Student: The target is an acetyltransferase from Gammaproteobacteria.

Target sequence: MEISLLADHPDYAPRIAKWYFDEWAHIAPNITEEMVLEKVIEKSKNRDQIPLALVACLDGELVGVLELKFRENKNYPEYENWIGGVFTNPANRGQGVASQLLKKAKELAMDLGVQDLYLQCESFNTPLYLNRGFKALHQAQHHDVETTIMVWRAATQQSV

Starting minibinder: MEETEEEKKERLREEFIALLHDFLSDQLGNGDVDYSELEEGWNAVADDPDKIKRFYIFIQMLN

Co-folded model of the target and the binder:
């Protein structure tokens, strides 16, 4: 499995946009796939600063995506750097795609000087991130959605 | 004090419309957002709590 920058494979942006759009297409009638594509293209422009995206390929095929984002949840502006946009092609789930993306995301974040890397998920996804070195900070109630805010802290992993 | 079912529904409607308006204003310009389309968007999800939750997750992920 190869993990690389979306910036090295900008031709994957339309496929990622279709993945995101197909997941949500009937819920947001005024949001078009083209609008989603514009957001994904923004993450294809950077190699060494956030926002950016990582892509996973298996046997030359795109199988997953992960984004590093700035202030994904505007209710918590003190939480600056986030993992978001995590998606694995359904046909490839259970093959360690998300685990490999998360490992590379932490490595890249450290190379960029990021100390704290946040995410938010519904409770059913919490075990995925707990098993990969994230810890739960607190719950967030927003628009009747309960999510768990989680963090990975680079300093904690290397404490003396 | 707990909110009533109607108070909860109205709060969710206002929050949904505000989020959808903010997203579309970023994409189209503020003057191009049609309120009747925002209302139609809400009506498409209003009776399905799972769709409402998925919209909130999705719109945050797009930022």
């Amino acid at each position: 499995m190869e993990i690389s920058l979306l910036a090295d494979h900008p031709d994957y942006a339309p496929r990622i946009a279709k993945w995101y759009f197909d997941e949500w297409a009937h819920i947001a009638p005024n949001i078009t796939e083209e609008m989603v594509l514009e957001k994904v293209i923004e993450k294809s422009k950077n190699r060494d600063q956030i926002p950016l995206a990582l892509v996973a390929c298996l046997d030359g095929e795109l199988v997953g995506v992960l984004e590093l984002k700035f202030r994904e949840n505007k209710n918590y502006p003190e939480y600056e750097n986030w993992i978001g946009g995590v998606f694995t092609n359904p046909a490839n789930r259970g093959q360690g795609v998300a685990s490999q993306l998360l490992k590379k995301a932490k490595e890249l974040a450290m190379d960029l000087g990021v100390q704290d890397l946040y995410l938010q998920c519904e409770s059913f996804n919490t075990p995925l991130y707990l098993n990969r070195g994230f810890k739960a900070l607190h719950q967030a109630q927003h628009h009747d959605v309960e999510t768990t805010i989680m963090v990975w802290r680079a300093a904690t992993q290397q404490s003396v | 004090m707990e909110e009533t079912e109607e108070e909860k529904k109205e709060r969710l409607r206002e929050e949904f419309i505000a989020l959808l308006h903010d997203f579309l204003s970023d994409q189209l310009g503020n003057g191009d957002v049609d309120y009747s389309e925002l209302e139609e968007g809400w009506n498409a999800v209003a009776d399905d709590p799972d769709k409402i939750k998925r919209f909130y997750i999705f719109i945050q992920m797009l930022n």

Every structure and binding outcome here is predicted rather than measured.

What does the binder edit Y56F do?

Tutor: This candidate is predicted to bind better and becomes the best design so far. In helix 3, tyrosine rests against target H143 and V145, while phenylalanine keeps only H143. The hydroxyl seems unnecessary, though the contacts don't explain the gain.

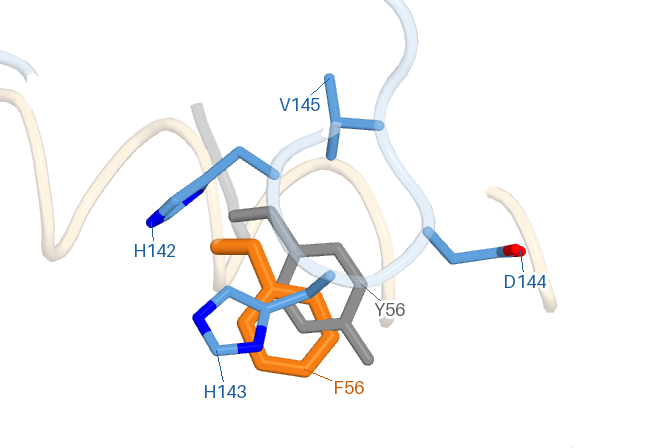
Y56F near target H142, H143, D144 and V145, with the old side chain gray, the new one orange and target residues blue. In every panel, a dashed line is a polar contact in that particular model; the description keeps to bonds found in a majority of the models.

Student: Keeping F56, what about K51R, R54Y and M61L?

Tutor: Predicted binding is worse. In helix 3, R51 gains a hydrogen bond to the backbone of target H26, but Y54 trades one to the backbone of target E23 for contact with I27. Binder L61 no longer reaches target G85. No single edit can be blamed.

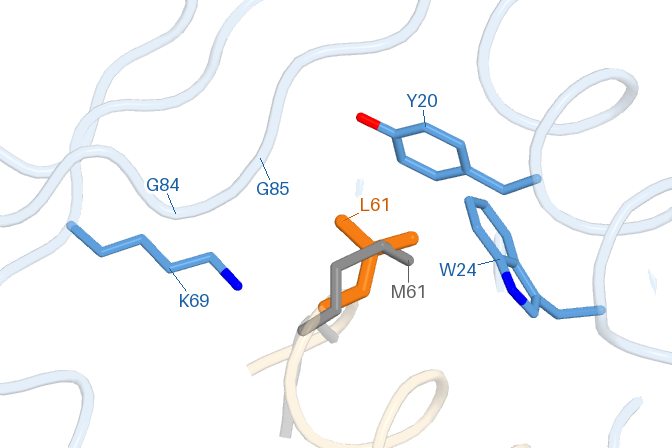
M61L near target Y20, W24, K69 and G85.

Student: And M61L alone?

Tutor: It is predicted to bind worse. Methionine lies against target Y20, W24 and G85, and leucine keeps only W24 of these, though its backbone still bonds to target K69. The longer, unbranched chain may fit this setting more easily.

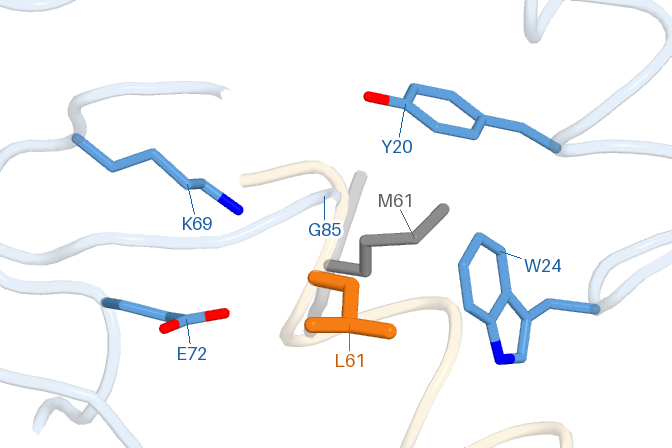
M61L beside target Y20, W24, K69 and G85.

Student: How do E15I, F23S and Q60E fare?

Tutor: The candidate is predicted to bind far worse, with no reliable placement on the target. Previously, binder E15 hydrogen-bonds to target H143, binder F23 covers target I31, M35 and K39, and binder Q60 bonds to target K69, E72 and Q120. Losing the aromatic cover is one plausible cause.

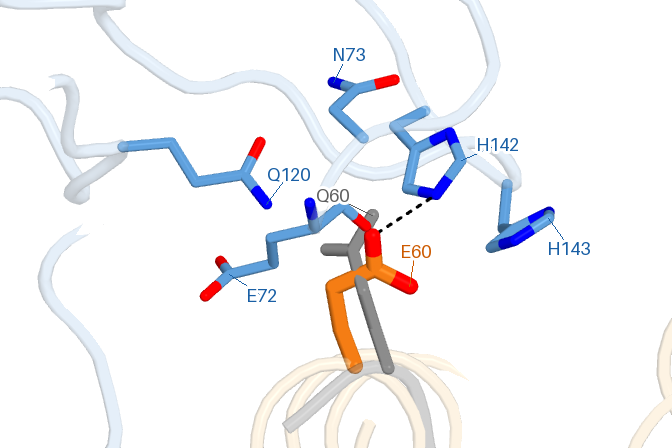
Q60E near target E72, Q120 and H142.

Student: What about L20V, E37R and F55Q, one in each helix?

Tutor: Binding is predicted to be far worse. The smaller V20 loses target I31 and only grazes N30, and R37 loses a backbone hydrogen bond to that same N30. Although Q55 bonds to the backbone of target W24, loosening the hold on this target loop may cost more.

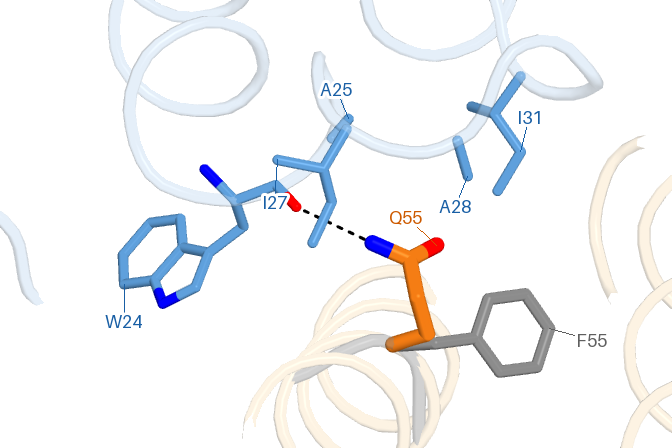
F55Q near target W24, I27 and A28.

Student: And F23I, Q27R and R54M?

Tutor: This combination is predicted to bind worse. Binder R27 gains a salt bridge with target E38, and binder M54 lies against target W24 and I27. However, I23 only brushes target I31 and M35, and salt bridges to target K39 and D144 disappear. Isoleucine may be too small to replace the ring.

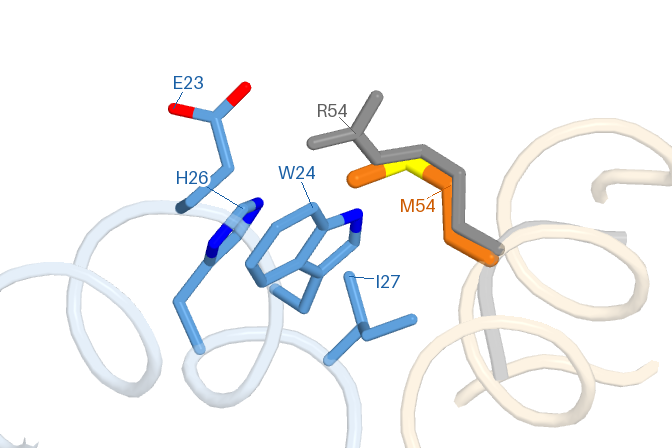
R54M near target E23, W24 and I27.

Student: What does R11T do?

Tutor: It is predicted to bind worse. In helix 1, arginine only skims target H143, and threonine makes no lasting contact. The cost may be indirect, as binder K8 loses its salt bridge to target D144 and binder L62 its backbone bond to target K43.

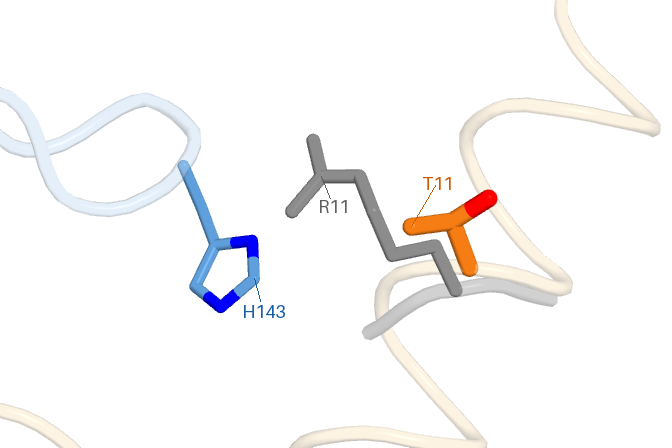
R11T near target H143.

Student: What about K8N, F23T and N63A?

Tutor: Predicted binding is far worse, and the binder's placement is uncertain. The edits remove the charge that pairs with target D144 and the ring over target I31 and M35. The binder's terminal N63 has little contact to lose, so the other edits seem likelier causes.

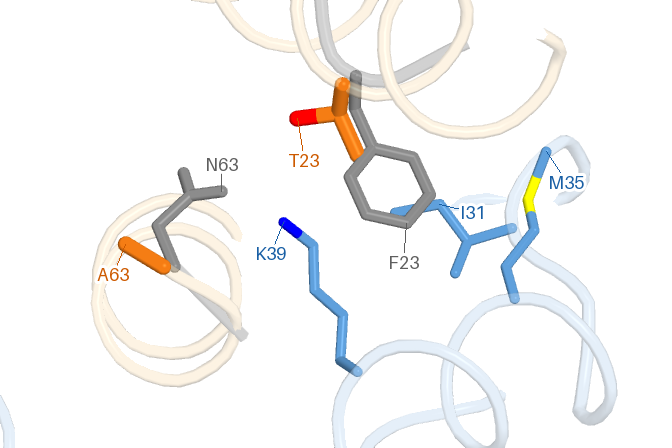
F23T and N63A, with target I31, M35 and K39.

Student: And Q60I alone?

Tutor: It is predicted to bind about the same and is not kept. Isoleucine gives up hydrogen bonds to target Q120 and the E72 backbone, yet still touches target E72 and H142 and keeps the backbone bond to K69. Glutamine's amide thus appears replaceable.

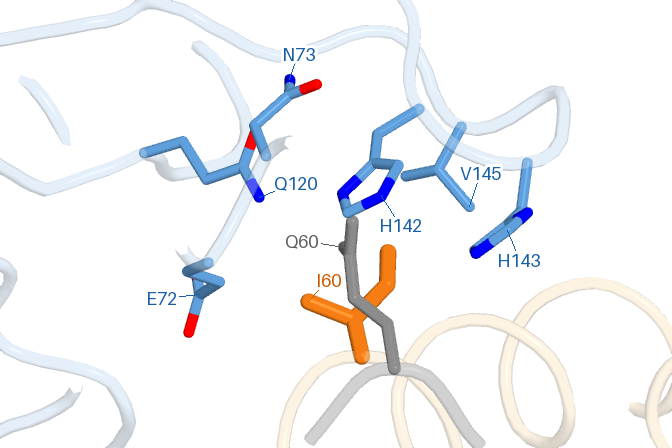
Q60I near target E72, Q120, H142 and H143.

Student: How about R54Q?

Tutor: Predicted binding is essentially unchanged, so R54 stays. Glutamine swaps the hydrogen bond to the backbone of target E23 for one to W24 and leans on target I27, apparently an even trade.

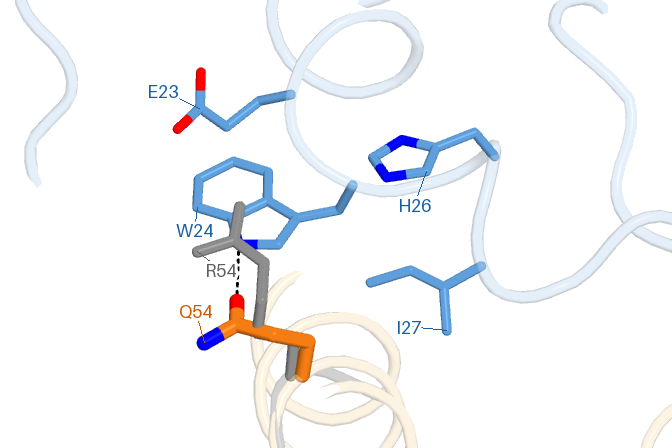
R54Q near target E23, W24 and I27.

Student: What do F16H, L19Y and D26F do?

Tutor: This candidate is predicted to bind far worse, with no dependable bound arrangement. Along helix 1, F16 has no lasting target contact, L19 touches target H143, and D26 pairs with target K39. Phenylalanine cannot make that salt bridge, and histidine might disturb the binder's own core.

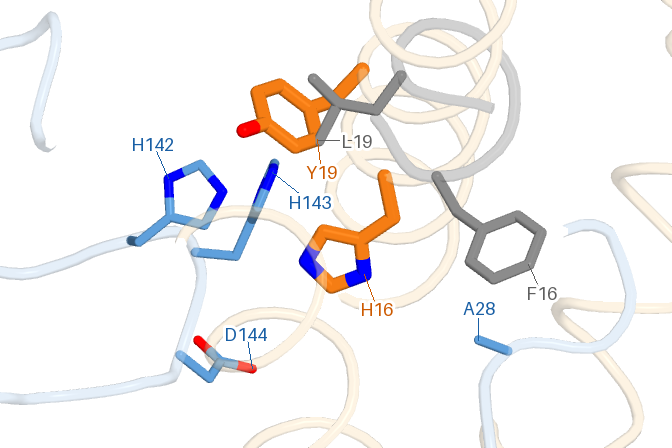
L19Y and F16H, with target A28, H142, H143 and D144.

Student: And L12I, F23L and Q60L?

Tutor: The prediction is far worse binding. Binder I12 loses target H143, binder L23 loses target K39, and binder L60 cannot make side-chain hydrogen bonds to target E72 and Q120. Since Q60I is tolerated, suspicion leans toward the helix 1 edits, though neither is isolated.

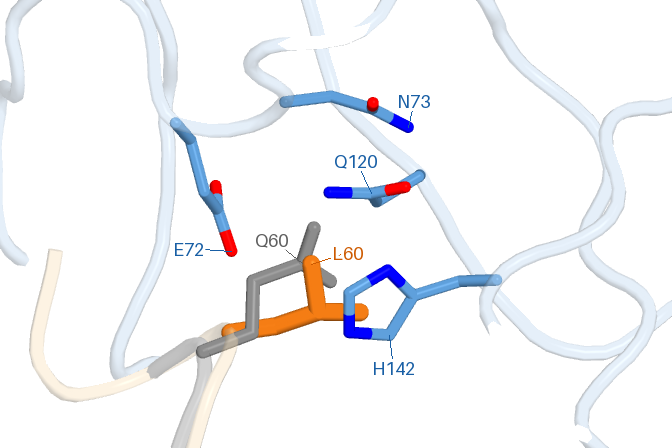
Q60L near target E72, Q120 and H142.

Student: What about D26E, Q27M and M61L?

Tutor: Together they are predicted to bind better, giving a new best design so far. E26 keeps the salt bridge to target K39, despite nearing the like-charged E42. M27 extends contact from target M35 to E38 and K39, plausibly along their nonpolar stems. Here L61 retains target Y20, W24 and G85, so its fit seems to depend on context.

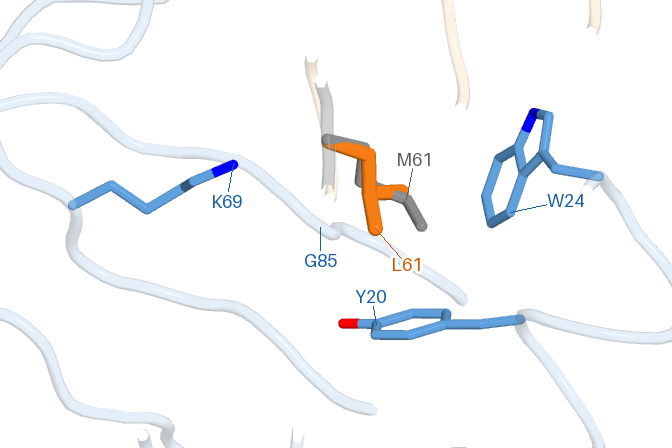
M61L among target Y20, W24, K69 and G85.

Student: With those kept, what does L20Y do?

Tutor: It is predicted to bind worse. Tyrosine keeps target I31 and adds A28 and a hydrogen bond to the N30 backbone. Meanwhile, binder F55 loses target A28 and binder M27 loses target E38, so the bulkier ring may displace its neighbours.

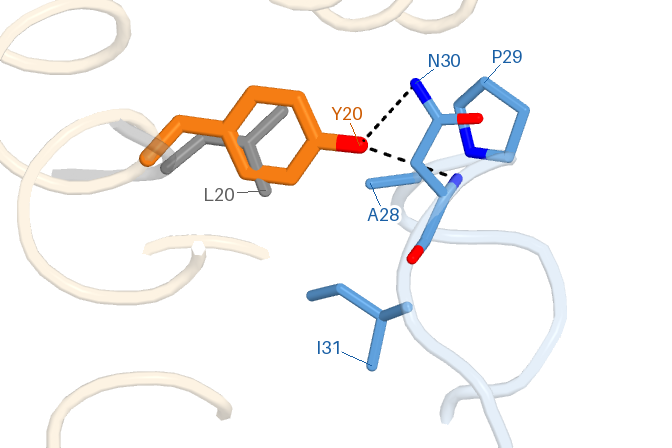
L20Y near target A28, N30 and I31.

Student: And E15N, F58Y and Q60K?

Tutor: Binding is predicted to be worse. N15 hydrogen-bonds to target D144 in place of H143, and Y58 loses target A25 and V36 while gaining A28. K60 exchanges the bond to target Q120 for a salt bridge with E72. The new hydroxyl may suit its nonpolar surroundings poorly, but the effects cannot be separated.

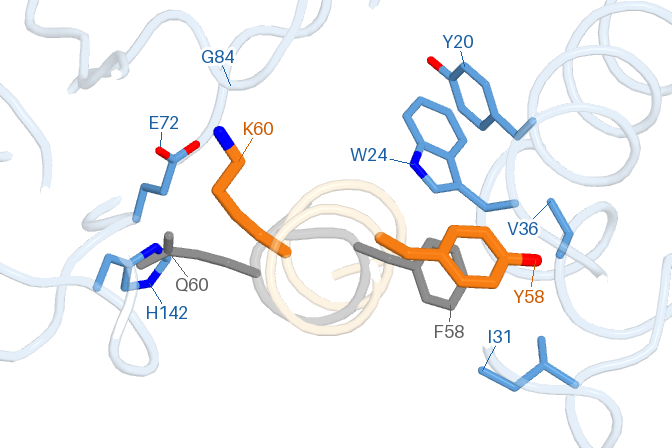
Q60K and F58Y, with target W24, I31, V36 and E72.

Student: How do E2P, F58L and Q60D fare?

Tutor: This candidate is predicted to bind better and becomes the best design so far. D60 hydrogen-bonds to target H142 and H143 instead of Q120, which may offset its closeness to the negative E72. L58 keeps target W24, A25 and I31 but loses V36. Binder position 2, in a loop, has no steady target contact either way. The credit belongs to the group.

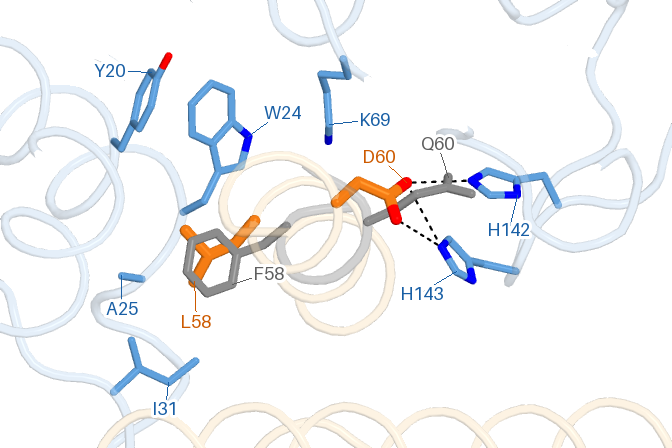
Q60D and F58L, with target W24, I31, H142 and H143.

Student: Building on that, what about L12P, L19F and K51Y?

Tutor: The result is predicted to bind far worse. P12 loses target H143, and proline probably disrupts helix 1. F19 grazes target I31 instead of H143, while binder L58 loses that I31 contact. Y51 touches target I27, just as lysine does.

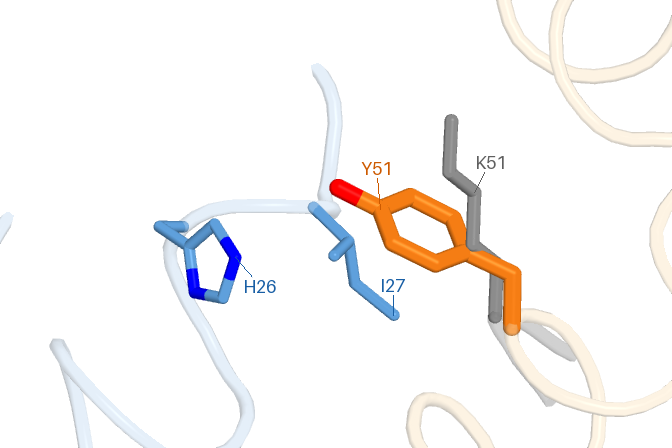
K51Y near target H26 and I27.

Student: Which design is best overall?

Tutor: The one carrying E2P, D26E, Q27M, Y56F, F58L, Q60D and M61L, which is predicted to bind far better than the start.

Final sequence: MPETEEEKKERLREEFIALLHDFLSEMLGNGDVDYSELEEGWNAVADDPDKIKRFFILIDLLN

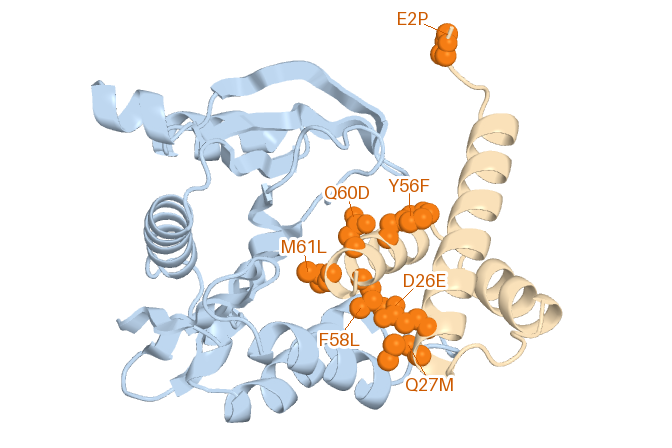
The final complex, with the target pale blue, the binder pale orange and side chains that differ from the start as orange spheres.

Student: What does this target want from a binder?

Tutor: The predictions favor nonpolar faces on helices 1 and 3. Binder L20, F23, L24 and M27 cover the target patch around I31 and M35, while binder I57, L58 and L61 gather around target W24. Binder L12 and F56 lie against target H143 and D144.

Around these, they favor polar partners: binder K8, R11 and E15 toward the target's H143 loop, and an acid at binder position 26 for target K39. Aspartate at binder position 60 reaches target H142 and H143, although positions 54 and 60 each tolerate some change.

They disfavor tyrosine at binder position 20 or 56, threonine at 11, and M61L on its own. Replacing F23 or putting proline within helix 1 also looks risky, though that evidence comes only from combined edits.